Researcher: The starting design is a nanobody against a sulfate permease-related transporter from Gynuella sunshinyii, possibly just one domain of it.

Target: MGNTFNVPCPEMMGINNVDEIKNLLTEAIDSHSDIALQLASVNKIDTTAVQLLIALKQKLESQNNRLILSEPSEQVLKVVKLLGVNTLLGLVD

Nanobody: QVQLVESGGGLVQAGGSLRLSCVVSGSISNIFALGWYRQAPGKQRELVAAISRRGNTLYVDSVKGRFTISKDNAKKTVYLQMNSLKPEDTADYFCNLSILGKEPSEVWGQGTQVTVSS

Here is the predicted structure of the unmutated complex.
Amino acid sequence: MGNTFNVPCPEMMGINNVDEIKNLLTEAIDSHSDIALQLASVNKIDTTAVQLLIALKQKLESQNNRLILSEPSEQVLKVVKLLGVNTLLGLVD
Amino acid sequence: QVQLVESGGGLVQAGGSLRLSCVVSGSISNIFALGWYRQAPGKQRELVAAISRRGNTLYVDSVKGRFTISKDNAKKTVYLQMNSLKPEDTADYFCNLSILGKEPSEVWGQGTQVTVSS
């Protein structure tokens, strides 16, 4: 029976809160579920947070689960495209 | 069926404190996390703080060091202790549940108003 964890995201994702976000996501990974990140309100993301998303996606795929990035803002899309990881994260134009 | 009832809002002077409560009723075995959100007039609803089943917490930068989220599993209650309140904290505050499931679902409370006067 498949489950999806819906994890809330703050307005800014980066060095100031990436450890708190990582702790929530680690707990969600232990449930062996798909993880959905609600990105609609995220206005700023830095490289540390993007690196966390990449690591999360790889971990979930090793468990045959998916990372679902819901409603990413234009700012989030801009940053992941500048870093060249939009396709890796499943975010296509 | 899960229901959320917020309480503890009110009028307070800047620098004051309030403690919000969110009481969860119904079946809660699949709850992953509970979040407090707020919505000021003319703004979108935003996350303020969240607490997971294991007690992991997340705070937005604007409230770190001032707000503390906590829970009492026996009472099925989640609290938001709000200290050093500022006029910009004035908003309707809502609790929200993230529920495990094949499709993610959310349950919202009716909200409680917090007004911080200068």
């Amino acid at each position: 029976m498949g489950n999806t964890f819906n994890v809330p995201c703050p307005e800014m994702m980066g060095i100031n809160n990436v450890d708190e976000i990582k702790n929530l996501l680690t707990e969600a990974i232990d449930s062996h579920s798909d993880i959905a990140l609600q990105l609609a309100s995220v206005n700023k993301i830095d490289t540390t947070a993007v690196q966390l998303l990449i690591a999360l996606k790889q971990k979930l795929e090793s468990q045959n689960n998916r990372l679902i990035l819901s409603e990413p803002s234009e700012q989030v899309l801009k940053v992941v495209k500048l870093l060249g990881v939009n396709t890796l994260l499943g975010l296509v134009d | 069926q899960v229901q959320l009832v917020e309480s503890g809002g009110g009028l307070v002077q800047a620098g004051g404190s309030l403690r919000l409560s969110c009481v969860v009723s119904g079946s809660i075995s699949n709850i992953f996390a509970l979040g407090w959100y707020r919505q000021a007039p003319g703004k979108q609803r935003e996350l303020v703080a969240a607490i997971s089943r294991r007690g992991n917490t997340l705070y937005v930068d604007s409230v770190k060091g001032r707000f503390t989220i906590s829970k009492d599993n026996a009472k099925k209650t989640v609290y938001l202790q709000m200290n050093s309140l500022k006029p910009e904290d004035t908003a309707d505050y809502f609790c929200n549940l993230s529920i495990l499931g094949k499709e993610p679902s959310e349950v919202w409370g009716q909200g409680t108003q917090v007004t911080v006067s200068s």

Numbering runs sequentially along each chain. How does the binder sit?

Modeller: Its CDR2 loop lies against a target helix. Ser52, Arg54 and Asn56 hydrogen-bond to target Glu27, Arg54 forms a salt bridge with target Asp30, and Leu58 nestles among target Pro10, Glu20, Ile21 and Leu24. CDR3 follows the target strand from Thr4 to Asn6, with CDR1 and framework residues alongside. These structures, and every judgment of whether binding rises, falls or holds, are computed rather than measured.

Researcher: Would a variant with serine in place of Leu58 bind more weakly or more strongly?

Modeller: Far more weakly, the prediction says, so the start remains the current lead. Leucine covers a largely hydrophobic target patch, and with serine no reliable pose emerges. A small polar side chain probably leaves that patch unfilled.

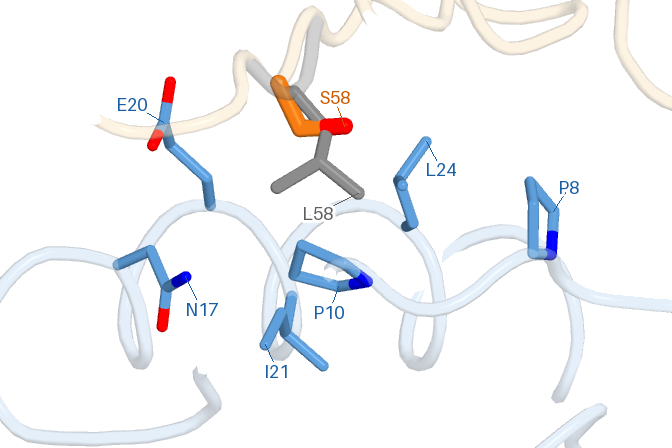
Serine in place of Leu58, overlaid on the earlier pose near target Pro10, Glu20, Ile21 and Leu24, with the old side chain gray, the new orange and the target blue. These views use one predicted model apiece and draw its polar contacts as dashes; the description keeps to bonds found in a majority of the models.

Researcher: Aspartate in place of Glu103 leaves binding about the same. True or false?

Modeller: False; predicted binding improves, making this the current lead. Neither CDR3 residue keeps a steady hold on the target, so the contacts don't explain the gain.

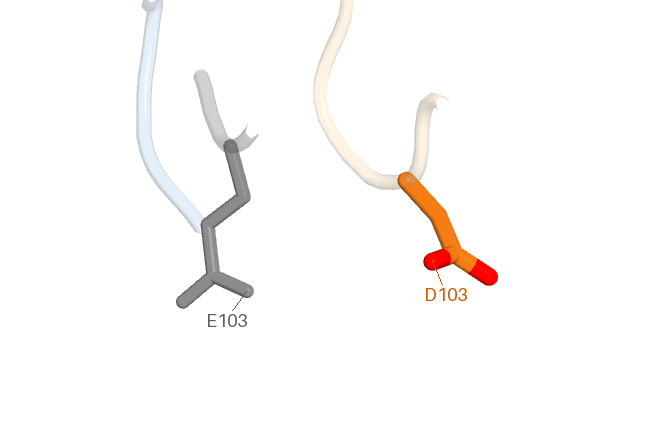
Aspartate in place of Glu103, with the old binder overlaid on the new pose and no target residue near enough to draw.

Researcher: Might serine in place of Gly101, with glutamate in place of Lys102, bind more poorly?

Modeller: No; it should bind better, and both swaps carry forward. In the preceding lead, Gly101 has no stable contact and Lys102 only grazes target Gly2. Now Ser101 and Leu100 form backbone hydrogen bonds with target Asn6, while Glu102 rests against target Asn3 and Phe5 and hydrogen-bonds to Ser33. Closer pairing with the strand may be the benefit.

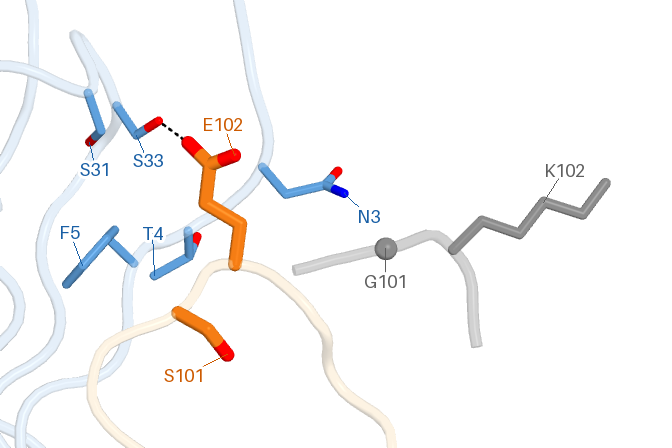
Serine at 101 and glutamate at 102 near target Asn3, Thr4, Phe5 and Ser33, with the old binder overlaid on the new pose.

Researcher: Take glutamine in place of Phe32, isoleucine in place of Ala33 and glycine in place of Pro104. Is the complex strengthened or weakened?

Modeller: Strengthened, as modelled, giving a new lead. None of the old residues has a lasting contact by this stage. The pose shifts: Gln32 meets target Phe5, Ile33 meets Phe5 and Pro8, and Gly104 brushes the strand, although Leu100 loses its bond to target Asn6. Isoleucine plausibly suits those nonpolar rings, but the credit belongs to the three together.

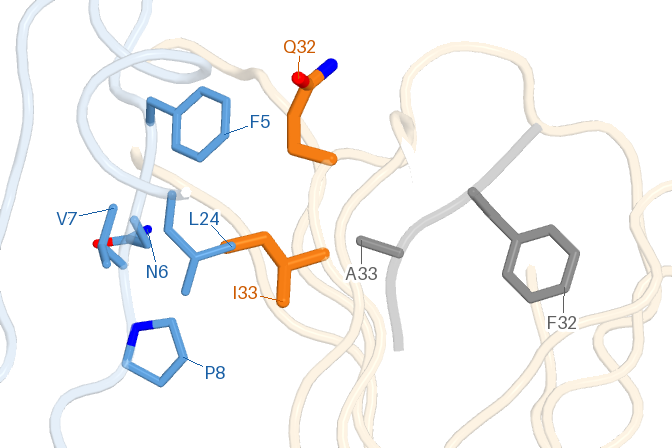
Glutamine at 32 and isoleucine at 33 beside target Phe5, Val7 and Pro8.

Researcher: If the binder carried phenylalanine in place of Ser29 and valine in place of Ile31, would binding get stronger?

Modeller: No, it is expected to stay about the same, and the lead stands. These CDR1 positions make no consistent target contact before or after, which may explain their tolerance.

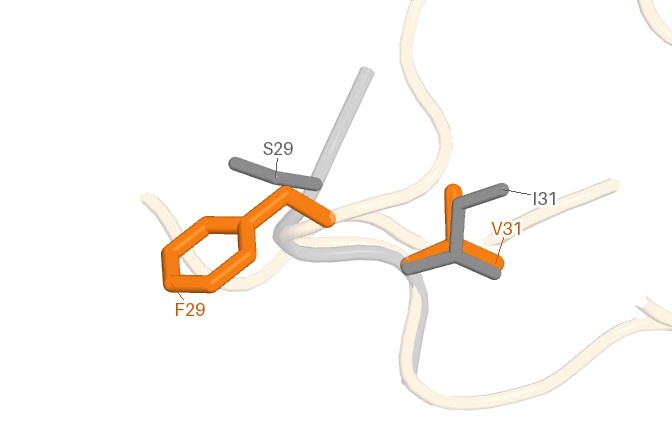
Phenylalanine at 29 and valine at 31, with no target residue near enough to draw.

Researcher: Would serine in place of both Arg54 and Thr57 give weaker binding or stronger?

Modeller: Much weaker, by prediction, so neither is kept. Ser54 still hydrogen-bonds to target Glu27, but the salt bridge to Asp30 disappears, as does binder Lys64's bond to target Asn16. Position 57 only skims target Glu20 either way. Losing a positive charge beside two acids is the likelier cause.

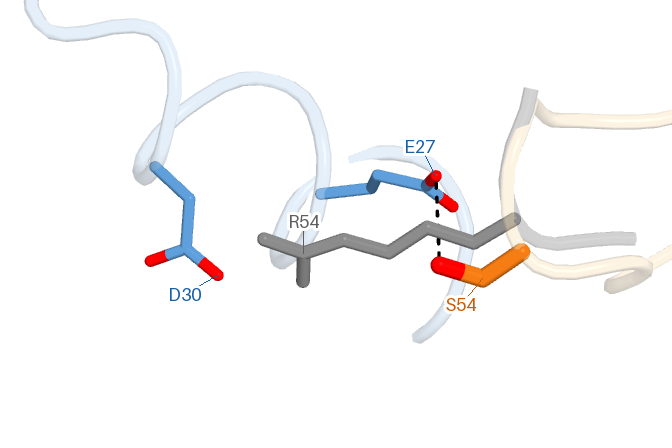
Serine in place of Arg54 beside target Glu27 and Asp30.

Researcher: Lysine in place of Arg54, glycine in place of Ser98 and isoleucine in place of Gly104 leave binding unchanged. True or false?

Modeller: False; computed binding is far worse, with no dependable pose, and the lead stays. Lysine keeps the charge but lacks arginine's broad hydrogen-bonding head for target Asp30. The other swaps alter CDR3 where it lightly touches target Thr4 and Asn6, so any of the three could be responsible.

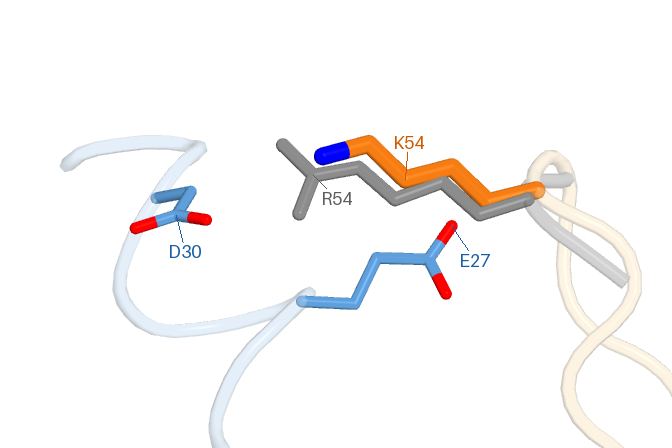
Lysine in place of Arg54 near target Glu27 and Asp30.

Researcher: Might alanine in place of Ser52, with aspartate in place of Asn56, bind more poorly?

Modeller: Yes, far poorer binding is expected, and both are dropped. Each original residue hydrogen-bonds to target Glu27. Ala52 merely rests against it, and Asp56 keeps only the contact with target Asn23. The variant loses two donors and adds a negative charge near an acid, probably a poor match.

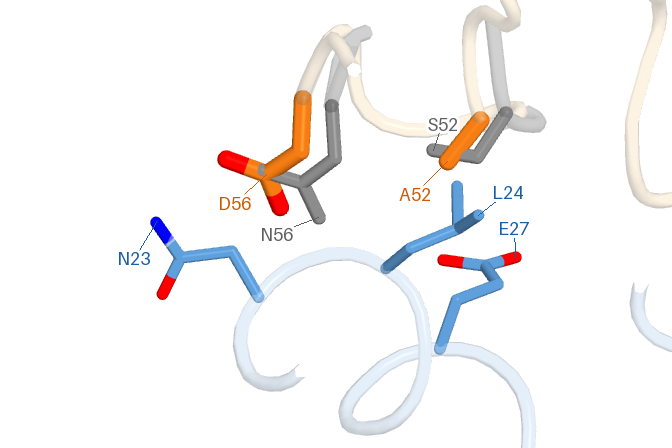
Alanine at 52 and aspartate at 56 near target Asn23, Leu24 and Glu27.

Researcher: Does tryptophan in place of Ile33, with asparagine in place of Ser101, strengthen or weaken the complex?

Modeller: It weakens the modelled complex greatly, so the lead holds. Trp33 keeps target Pro8 and gains a hydrogen bond to the Asn6 backbone, but gives up Phe5. Asn101 preserves the backbone bond that Ser101 now makes to target Thr4, while Glu102 loses its own. The large ring may disturb the fit along the strand.

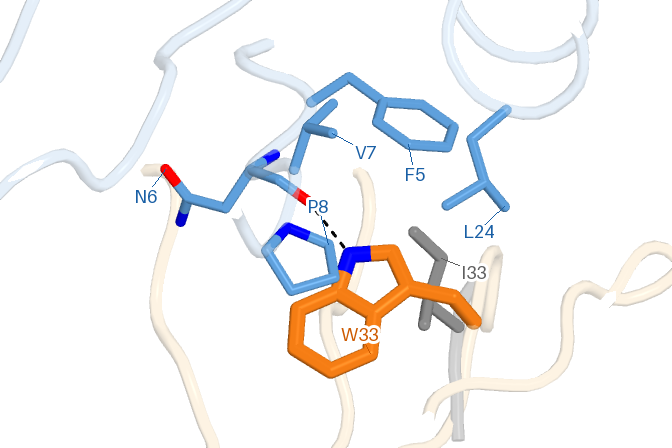
Tryptophan in place of Ile33 near target Phe5, Asn6 and Pro8.

Researcher: With threonine in place of Leu58, proline in place of Ile99 and isoleucine in place of Glu102, would binding get stronger?

Modeller: No, it is predicted to weaken sharply, and none is kept. The binder adopts another pose. Thr58 leaves target Glu20 and Leu24 for Thr47, Pro99 meets target Gln51, and Ile102 abandons the start of the target chain for a hydrophobic patch including Leu25, Ile29 and Leu52. These contacts apparently don't make up for the original fit.

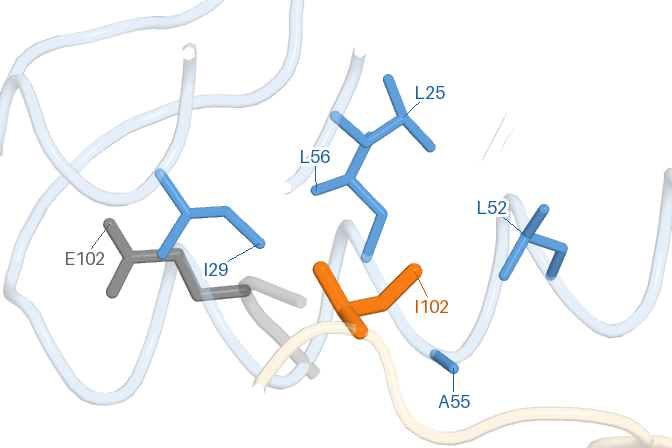
Isoleucine in place of Glu102 near target Leu25, Ile29, Leu52, Ala55 and Leu56, with the old binder overlaid on the new pose.

Researcher: Would valine in place of Leu100, with glutamate in place of Asp103, bind more weakly or more strongly?

Modeller: More strongly, by prediction, and this becomes the current lead. Val100 keeps target Asn3 and Phe5 but releases Thr4, which the restored Glu103 just touches. Binder Ile33 gains target Val7, while Glu102 loses its bond to Thr4. Valine's preference for extended backbones may help, though its effect isn't isolated.

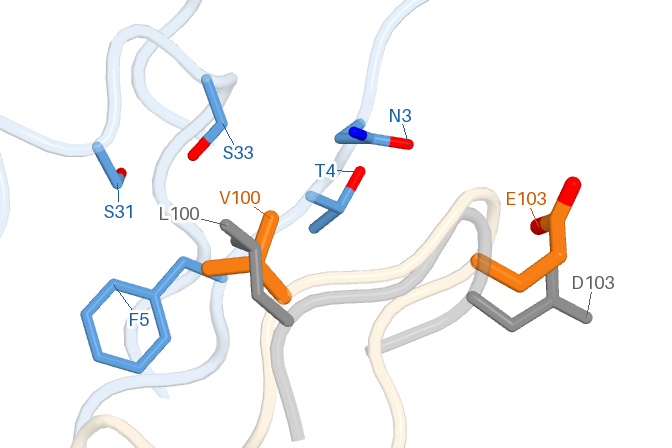
Valine at 100 and glutamate at 103 near target Asn3, Thr4 and Phe5.

Researcher: Alanine in place of Ser52, asparagine in place of Leu58 and arginine in place of Ser101 bind about as well as the lead. True or false?

Modeller: False; predicted binding is far worse, no trustworthy pose appears, and the lead stays. The swaps remove a hydroxyl that bonds to target Glu27, make the hydrophobic contact at 58 polar, and add bulk beside target Thr4. The first two echo earlier losses.

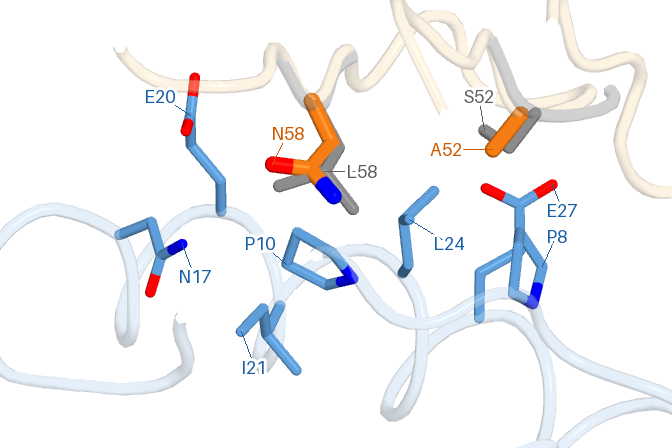
Alanine at 52 and asparagine at 58, overlaid on the earlier pose near target Pro10, Ile21, Leu24 and Glu27.

Researcher: Might aspartate in place of Ile33, with proline in place of Gly104, bind more poorly?

Modeller: Yes, much poorer binding is expected, without a settled pose, so both are discarded. A charge is probably unwelcome where isoleucine covers target Phe5, Val7 and Pro8. Proline occupied 104 in earlier leads, which makes aspartate the stronger suspect.

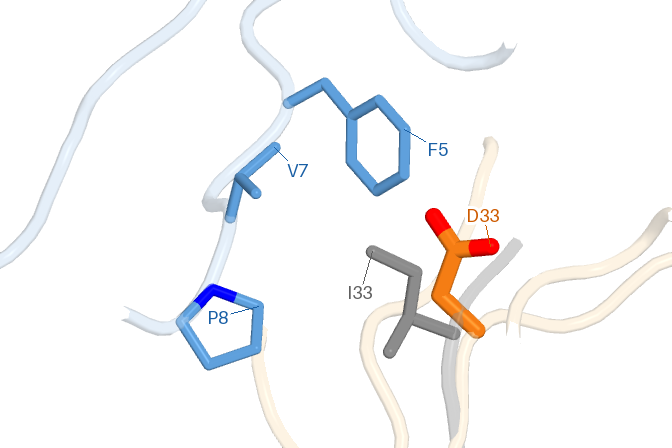
Aspartate in place of Ile33, overlaid on the earlier pose near target Phe5, Val7 and Pro8.

Researcher: Does threonine in place of Ser52, with leucine in place of Val100, strengthen or weaken the complex?

Modeller: It weakens it greatly in the prediction, and the lead stands. Thr52 keeps the bond to target Glu27 and adds contact with Leu24, and Leu100 regains target Thr4. Binder Glu46 loses touch with target Glu11. The extra bulk may fit less well, but the contacts don't account for so large a drop.

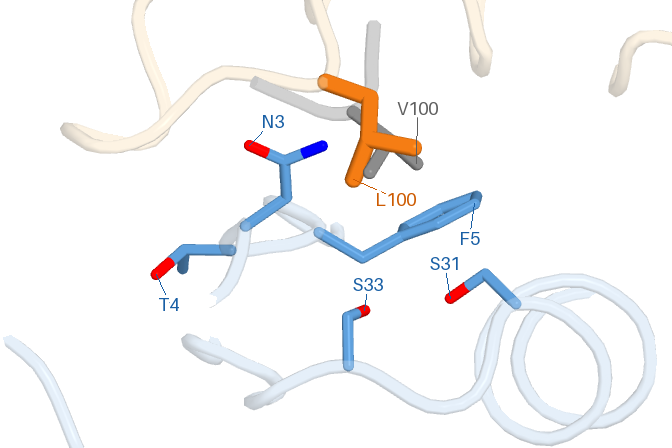
Leucine in place of Val100 near target Asn3, Thr4 and Phe5.

Researcher: If the binder carried leucine in place of Ile33, would binding get stronger?

Modeller: No, computed binding weakens, so isoleucine stays. Leucine keeps target Phe5 and Pro8 but misses Val7. Binder Leu47 also loses target Pro10, and Ser98 its bond to target Asn6. As the two side chains are isomers, shape seems to matter here as well as hydrophobicity.

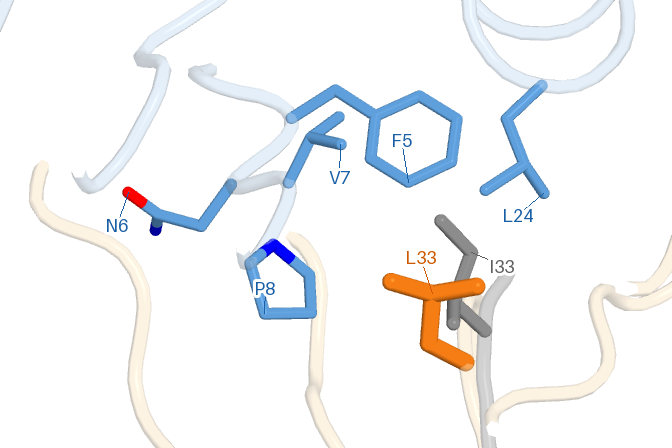
Leucine in place of Ile33 near target Phe5, Val7 and Pro8.

Researcher: Would tyrosine in place of both Asn56 and Glu102, with glutamate in place of Ser98, bind more weakly or more strongly?

Modeller: Far more weakly, as modelled, leaving the lead unchanged. Tyr56 still touches target Asn23 but no longer bonds to Glu27. Glu98 trades a hydrogen bond to target Asn6 for packing against Asn6 and Pro8. Tyr102 loses target Asn3, and Ser101 lets go of target Thr4. Hydrogen bonding thus suffers at both helix and strand, a plausible cause.

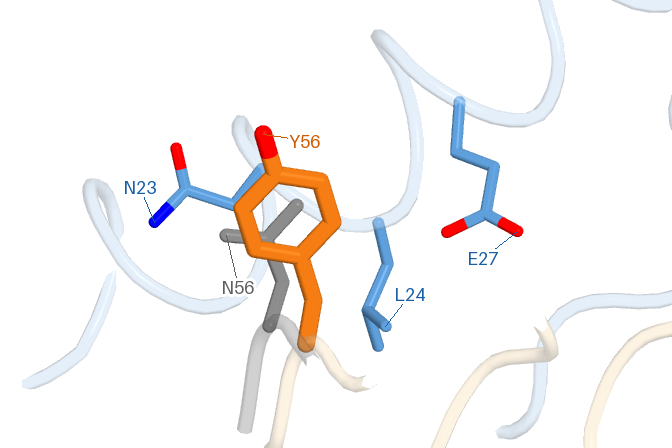
Tyrosine in place of Asn56 near target Asn23, Leu24 and Glu27.

Researcher: Threonine in place of Ser52, leucine in place of Val100 and arginine in place of Glu102 leave binding about equal. True or false?

Modeller: False; predicted binding is worse, and none is adopted. Thr52 and Leu100 repeat their earlier contacts, and Arg102's backbone bonds to target Thr4 as well as Asn3. However, Ile33 loses target Val7 and Ser98 its bond to target Asn6. The drop is smaller than without arginine, so that swap may partly compensate.

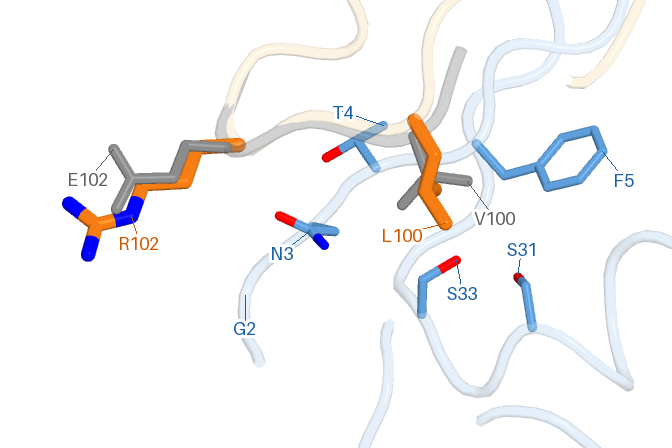
Leucine at 100 and arginine at 102 near target Asn3, Thr4 and Phe5.

Researcher: Which design comes out best overall?

Modeller: The lead that gained Val100. It differs from the start by Gln32, Ile33, Val100, Ser101, Glu102 and Gly104, and is predicted to bind far better, with a confidently modelled interface.

Final design: QVQLVESGGGLVQAGGSLRLSCVVSGSISNIQILGWYRQAPGKQRELVAAISRRGNTLYVDSVKGRFTISKDNAKKTVYLQMNSLKPEDTADYFCNLSIVSEEGSEVWGQGTQVTVSS

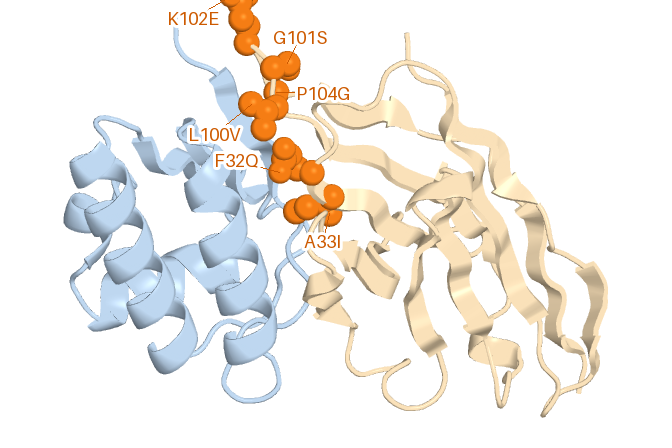
The final complex, with the target pale blue, the binder pale orange and side chains that differ from the start as orange spheres.

Researcher: What does this target want from a binder?

Modeller: The predictions favor hydrophobic side chains of the right shape at two places: Leu58 against target Pro10, Ile21 and Leu24, and Ile33 against target Phe5, Val7 and Pro8. Single swaps support both.

The remaining evidence comes from combined swaps. At the target's acidic helix, it favors compact hydrogen-bond donors, Ser52 and Asn56, for Glu27, and Arg54 for Asp30. Along the target strand, it favors Ser98 bonding to Asn6, Val100 against Phe5, and backbone bonds from positions 101 and 102.

The predictions argue against polar residues at 58, charge or a large ring at 33, a negative charge beside target Glu27, and giving up Arg54. Additional contacts alone don't reliably improve predicted binding.